# Editing a minibinder against a Rieske domain-containing protein

The target is a Rieske domain-containing protein from Bacteroidota.

Target sequence: MKKNKFKIIITALLLWGSTSAFSQIAFPTITINLNYPQFQRLKLDGGFVYVEGSWKGIILYRQNDNTYLAYERACSHHPNDPCGLVQVDGSSLFMICNCCRSSFNFSDGQPMGGPASRPLIQYRIDLDGSTLKISDEIIN

Starting binder sequence: DPRDRFRLRDGTVLTYAELVVHILILSVRDIRRGRAAPSRALLRRALAAYERNPPSPRYRERYARDIAEARALLAQ

Structure prediction before any mutation:
């Protein structure tokens, strides 16, 4: 057990510099009111919206009834490349990086084609009534 | 876009129509495994895309049972 984990919230963040945070870009929890007009699409299964606030943005997807998934838009193949930006394909059947042509499944973010070998980063969602929160905790 | 091409890690190149079949197959498999099932909207869109722009006859024959299962799931 590391001595810094329970004494030092400050120490864990400041002294050890959590090197993993550099690659992920920590972000403040994003709060979304699902009743706002810009989120109407999330009232339907298979609906999605783009949300700002992570590394390159988030695809927020409604899979089923109360199930929402938050995918990082940075392509898992070349996340540092400016063109490595994932979007929902025009058919709405999958997510795609138009630069390397890696395609990703909505259900779990796994690559289905192209050079990518890792899933898209998925962030934790907490839903309370119509309030949806996206935190920078990676769950996959 | 039906004209898109998709390269797998082993170098195999899929057409758009073949990728649509992959989406159908993955959706059925996830349901069978009891994992988070794909939305019925996604399954319906994928099946409609398959019907509109089917892959080659050989490819359709190879996955005929999977396509039939996808149709059955959507009908329920």
């Amino acid at each position: 057990m590391k001595k810094n984990k329970f004494k030092i919230i400050i120490t864990a963040l400041l002294l050890w510099g959590s090197t993993s945070a550099f690659s992920q870009i920590a972000f403040p929890t994003i709060t979304i009111n699902l009743n706002y007009p810009q989120f109407q699409r999330l009232k339907l299964d298979g609906g999605f919206v783009y949300v700002e606030g992570s590394w390159k943005g988030i695809i927020l997807y409604r899979q089923n009834d109360n199930t929402y998934l938050a995918y990082e838009r940075a392509c898992s193949h070349h996340p540092n490349d400016p063109c490595g930006l994932v979007q929902v394909d025009g058919s709405s059947l999958f997510m795609i990086c138009n630069c390397c042509r890696s395609s990703f499944n909505f259900s779990d973010g796994q690559p289905m084609g192209g050079p990518a070998s890792r899933p898209l980063i998925q962030y934790r969602i907490d839903l309370d009534g119509s309030t949806l929160k996206i935190s920078d905790e990676i769950i996959n | 876009d039906p004209r898109d091409r998709f390269r797998l890690r082993d170098g195999t190149v899929l057409t758009y129509a073949e990728l649509v079949v992959h989406i159908l197959i993955l959706s059925v498999r996830d349901i069978r495994r009891g994992r988070a099932a794909p939305s019925r909207a996604l399954l319906r869109r994928a099946l409609a895309a398959y019907e509109r722009n089917p892959p080659s006859p050989r490819y359709r024959e190879r996955y005929a049972r999977d396509i039939a299962e996808a149709r059955a799931l959507l009908a329920q």

Every structure and binding outcome described here is predicted by computation, not measured.

## Trial 1: D30M+R45A

The starting binder is the first template, meaning the best design so far. Its Asp30, in helix 1, grazes target Ser107, while Arg45, in helix 2, rests against target Ser92. What is the predicted effect of D30M+R45A on binding?

Strongly negative. The variant cannot be placed reliably on the target. Losing the long side chain at position 45 may matter, but the two edits cannot be judged separately.

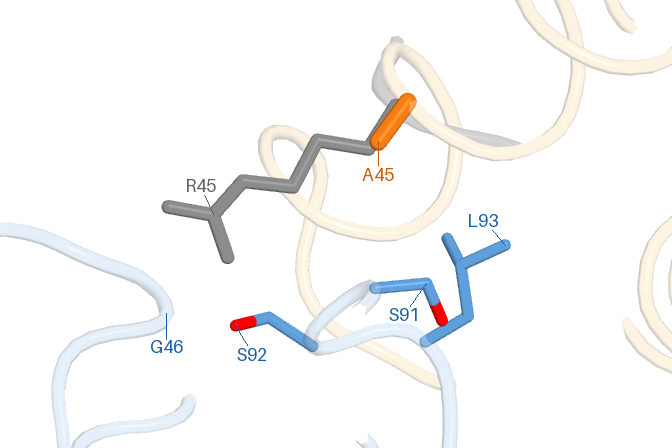
R45A near target Gly46, Ser91, Ser92 and Leu93, with the variant laid onto the earlier pose (old side chain gray, new one orange, target residues blue). In every panel, a dashed line is a polar contact in that particular model; a bond that most other predictions lack is treated as absent in the text.

## Trial 2: A37G+P54K

Binder Ala37, in helix 2, makes a backbone hydrogen bond to target Asn64, while the binder's loop residue Pro54 has no lasting contact. Does A37G+P54K make this a weaker binder?

No, it is predicted to be stronger, and it becomes the template. The Gly37 backbone bonds to target Gln63 instead, Lys54 stays free, and binder Phe6 leaves target Ser103. Glycine's flexibility may help the backbone settle, though either edit could be responsible.

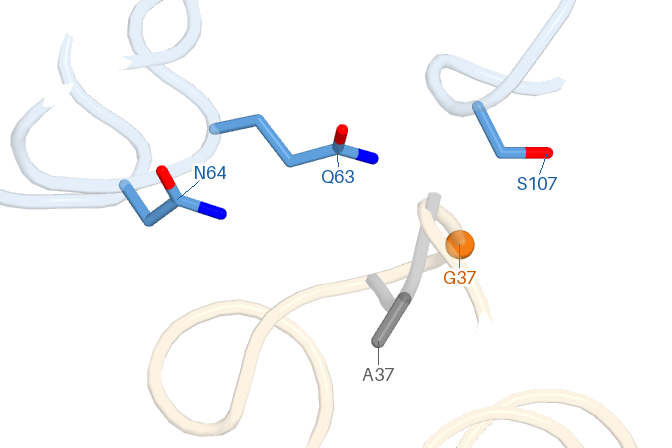
A37G with target Gln63, Asn64 and Ser107.

## Trial 3: R9D

Arg9, in a binder loop, hydrogen-bonds to the backbone of target Ser117. Which binds more strongly, R9D or the template?

Neither; they look about equivalent in the prediction, so the template stays. Asp9 finds no steady partner. Elsewhere, binder Arg7 and Ala41 lose contacts while Phe6 and Arg45 gain some, and these changes may offset each other.

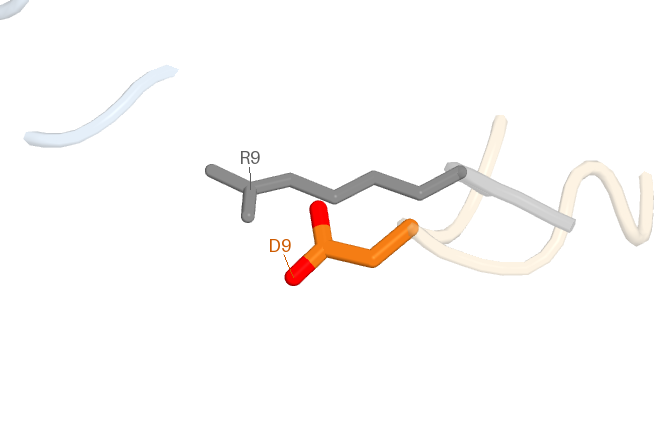
R9D, with the old binder laid onto the new pose.

## Trial 4: Y16V

Binder Tyr16, in helix 1, hydrogen-bonds to target Ser91 and lies against target Phe94. Does Y16V reduce affinity?

Yes, predicted affinity falls. Val16 makes no lasting contact, probably because it is too short to reach Phe94. Binder Asp4 also ends up near the like charge of target Asp89.

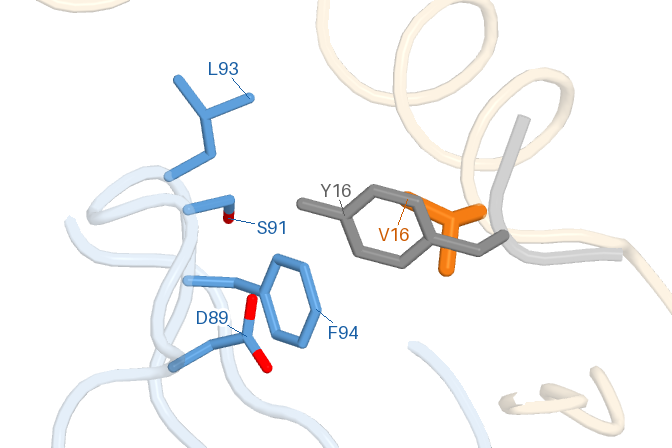
Y16V with target Asp89, Ser91, Leu93 and Phe94.

## Trial 5: A36M

Binder Ala36, in helix 2, just brushes target Ser107. Does the A36M variant bind more tightly than the template?

No, it is modelled as binding less tightly. Met36 finds no steady contact, and binder Tyr16 loses its bond to target Ser91. The added bulk may disturb the fit while offering nothing in return.

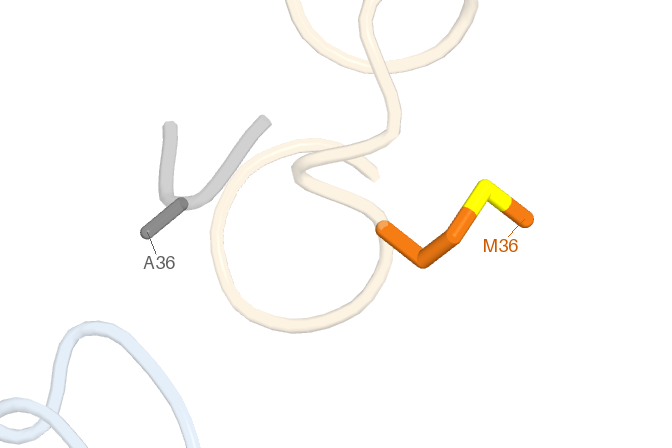
A36M, with the old binder laid onto the new pose.

## Trial 6: L8F

Binder Leu8, in strand 1, makes only glancing contact with target Met112. Could L8F weaken the interaction?

Yes, it is expected to. Phe8 sits against target Met112 and Gly113, and binder Phe6 and Arg9 gain packing too, so the contacts do not explain the loss.

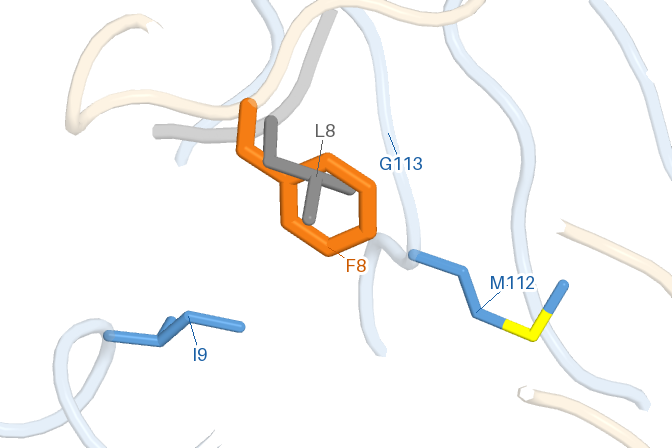
L8F with target Ile9, Met112 and Gly113, the old binder laid onto the new pose.

## Trial 7: R7M+L42K

Binder Arg7, in strand 1, shares a backbone hydrogen bond with target Gly114, and binder Leu42, in helix 2, leans on target Leu93. What is the predicted effect of R7M+L42K on binding?

Negative. The Met7 backbone bonds to target Met112 instead, and Lys42 hardly reaches Leu93. A charged side chain plausibly suits that hydrophobic neighbor poorly, but either edit could contribute.

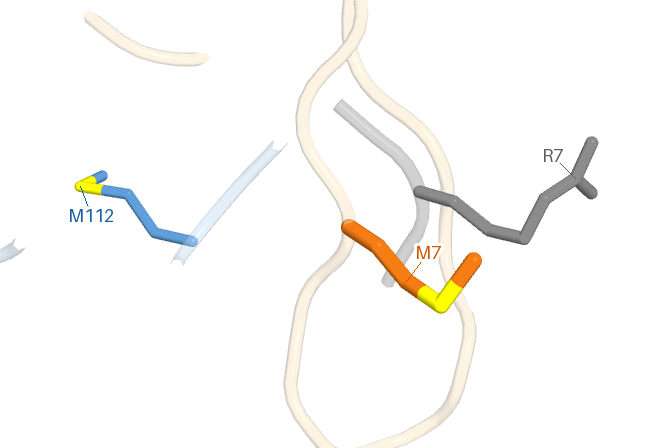
R7M with target Met112, the old binder laid onto the new pose.

## Trial 8: R7L

Here binder Arg7, with its backbone bond to target Gly114, changes alone. Does R7L make this a weaker binder?

Yes, it is predicted to be weaker. Leu7 keeps the same bond, so the contacts give no explanation. Arginine may simply suit this position better than a hydrophobic side chain does.

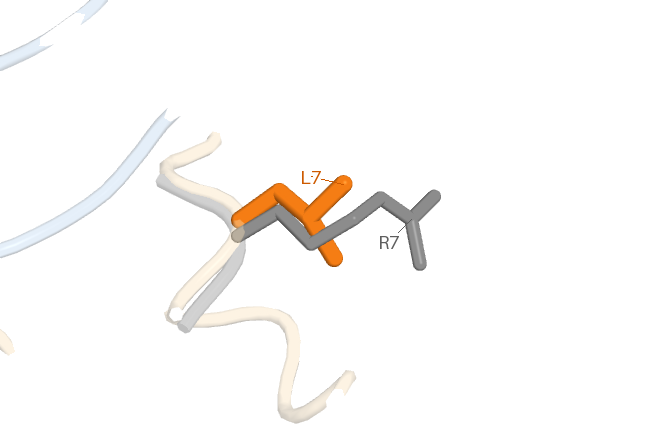
R7L on the binder.

## Trial 9: D4S

Asp4, in a binder loop, forms a salt bridge with target Arg101. Which binds more strongly, D4S or the template?

The template does, according to the prediction. Ser4 still hydrogen-bonds to Arg101, but a neutral hydroxyl probably cannot replace the attraction between opposite charges.

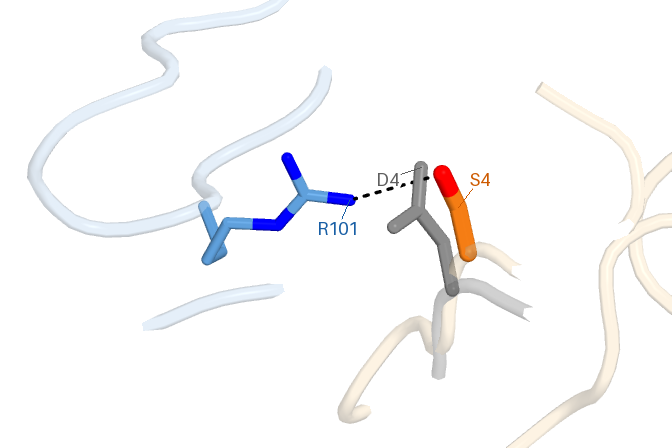
D4S with target Arg101.

## Trial 10: F6L

Binder Phe6, in strand 1, rests against target Phe94. Does F6L reduce affinity?

Yes, computed affinity drops sharply, and no dependable binding arrangement emerges. Leucine is also hydrophobic, which suggests that the size and flat face of the aromatic ring matter here.

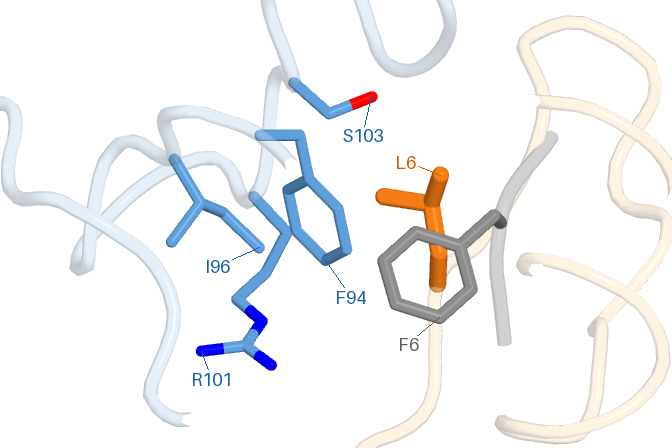
F6L with target Phe94, Ile96, Arg101 and Ser103.

## Trial 11: A36V

Binder Ala36, lightly touching target Ser107, now receives a branched side chain. Does the A36V variant bind more tightly than the template?

No, less tightly in the prediction. Val36 has no steady partner. Despite some gains elsewhere, binder Tyr16 loses its bond to target Ser91, and binder Ile23 leaves target Phe94 and Met112. As with methionine, extra bulk seems to unsettle the fit.

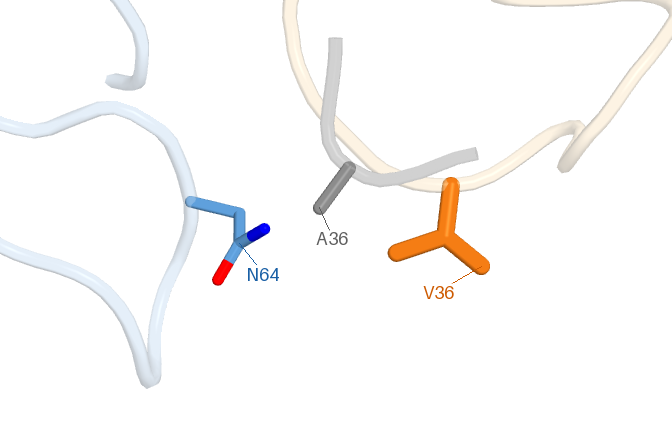
A36V with target Asn64, the old binder laid onto the new pose.

## Trial 12: A41F

Binder Ala41, in helix 2, sits against target Asp45. Could A41F weaken the interaction?

Yes, the predicted weakening is large, and the binder's placement becomes uncertain. There may be too little room for a ring beside Asp45.

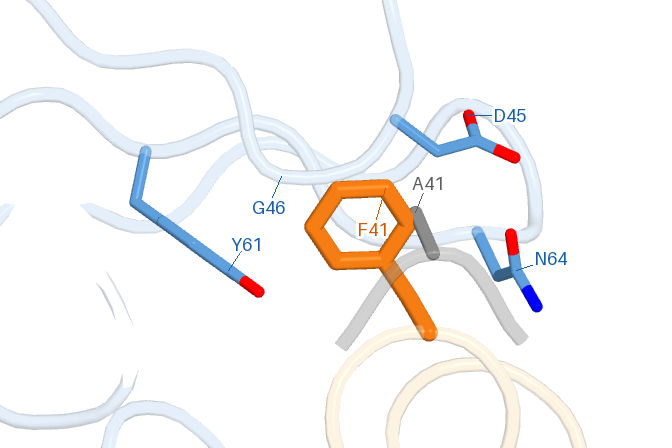
A41F with target Asp45, Gly46, Tyr61 and Asn64.

## Trial 13: R45Y

In the template, binder Arg45 lies against target Gly46 and Ser92 and hydrogen-bonds to the Ser92 backbone. What is the predicted effect of R45Y on binding?

Positive. The edit joins the template. Tyr45 contacts target Ser92 and Leu93, and its ring may suit that leucine better than a charged group does. The binder also shifts: its Arg7 backbone bond moves from target Gly114 to Met112, its Tyr16 loses the bond to target Ser91, and its Ile23 leaves target Phe94.

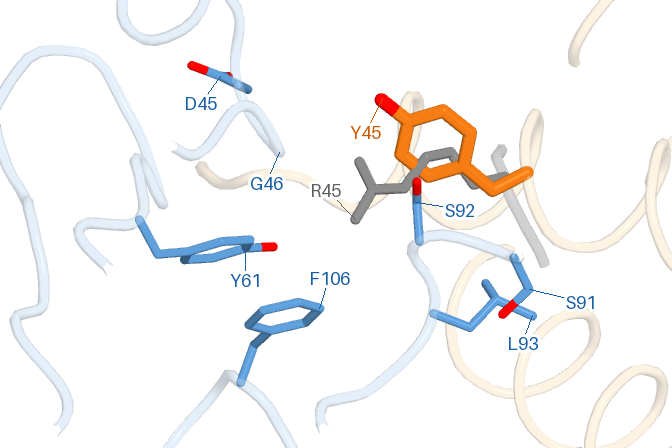
R45Y with nearby target residues, including Gly46, Ser92 and Leu93.

## Trial 14: P38V

Binder Pro38, in helix 2, touches target Asp45, Tyr61 and Gln63. Does P38V make this a weaker binder?

No, it is predicted to be far stronger, and it becomes the template. Val38 keeps the Asp45 and Gln63 contacts. Binder Tyr45 now lies against target Gly46 and hydrogen-bonds to its backbone, while binder Ala46 reaches target Leu93. Replacing the rigid proline may let helix 2 seat more closely.

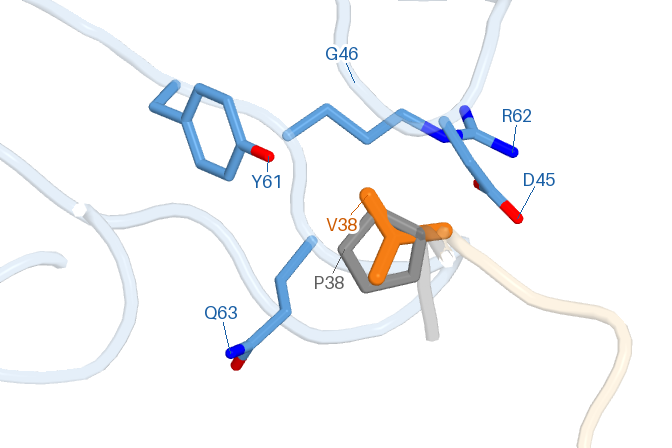
P38V with target Asp45, Gly46, Tyr61, Arg62 and Gln63.

## Trial 15: V38H+A41L

Binder Val38 rests on target Asp45 and Gln63, while binder Ala41 skims target Asp45 and Gly46. Which binds more strongly, V38H+A41L or the template?

The template, by a wide predicted margin. His38 makes a backbone hydrogen bond to target Asp45 and touches Asn64, and Leu41 presses against target Asp45 and Gly46. However, binder Tyr45 loses its hold on Gly46. Together, the larger side chains may wedge the helix out of place.

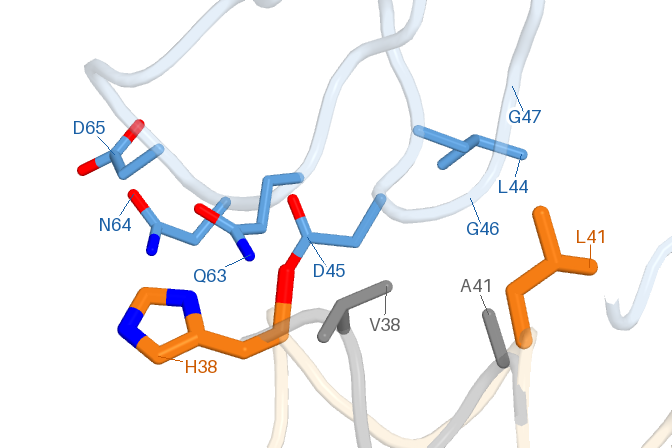
V38H+A41L with nearby target residues, including Asp45, Gly46, Gln63 and Asn64.

## Trial 16: R7Y

The backbone of binder Arg7 now bonds to that of target Met112. Does R7Y reduce affinity?

Yes, predicted affinity falls steeply. Tyr7 loses the bond and only grazes target Met112, Gly113 and Gly114. The binder shifts, and its Tyr45 no longer bonds to target Gly46. The ring may disrupt the strand pairing, with effects that reach helix 2.

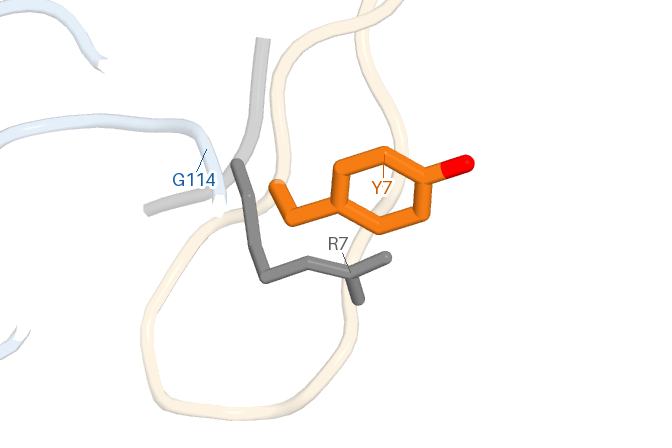
R7Y with target Gly114, the old binder laid onto the new pose.

## Trial 17: D4E+R5A

Binder Asp4 forms the salt bridge with target Arg101, and its loop neighbor Arg5 brushes target Met112, Gly113 and Gly114. Does the D4E+R5A variant bind more tightly than the template?

No, it is predicted to bind far less tightly, with no trustworthy placement. Glutamate keeps the charge but may be too long, or Arg5 may matter more than its light contacts suggest. This trial cannot tell which.

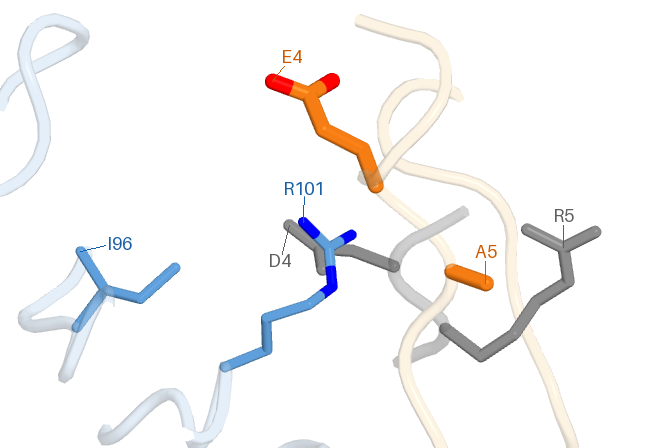
D4E+R5A with target Ile96 and Arg101.

## What this target wants from a binder

The best design carries A37G+P38V+R45Y+P54K and is predicted to bind far better than the start, with a confidently modelled interface.

Final sequence: DPRDRFRLRDGTVLTYAELVVHILILSVRDIRRGRAGVSRALLRYALAAYERNKPSPRYRERYARDIAEARALLAQ

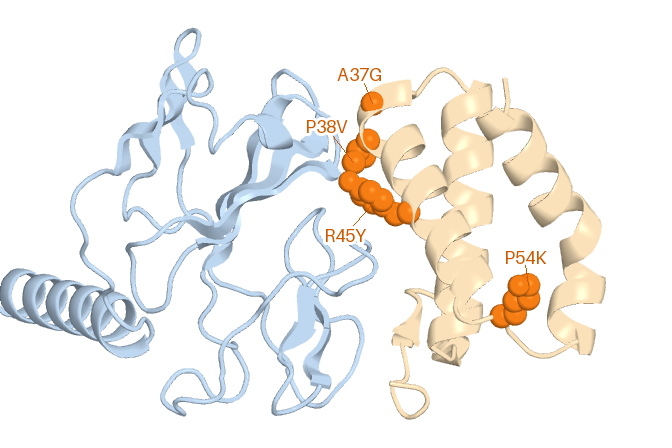
The final complex, with the target pale blue, the binder pale orange and the side chains that differ from the start as orange spheres.

The predictions favor a binder that covers the target's hydrophobic Leu93, Phe94 and Met112. Aromatic rings at binder positions 6 and 16 meet Phe94, supported across the patch by binder Leu19, Ile23 and Ala46, which no trial varies. Nearby, the predictions favor binder Asp4 for its salt bridge to target Arg101, and binder Arg7, whose backbone pairs with target Met112.

Along binder helix 2, they favor valine over proline at 38, and tyrosine at 45 to reach target Gly46, Ser92 and Leu93. Binder Gly37 and Lys54 are supported only as a pair.

On the binder, the predictions argue against enlarging Ala36 or Ala41, shrinking Phe6 or Tyr16, neutralizing Asp4, and putting hydrophobic residues at 7 or phenylalanine at 8. An edit can gain local contacts and still lower predicted binding, so it is best judged across the whole interface.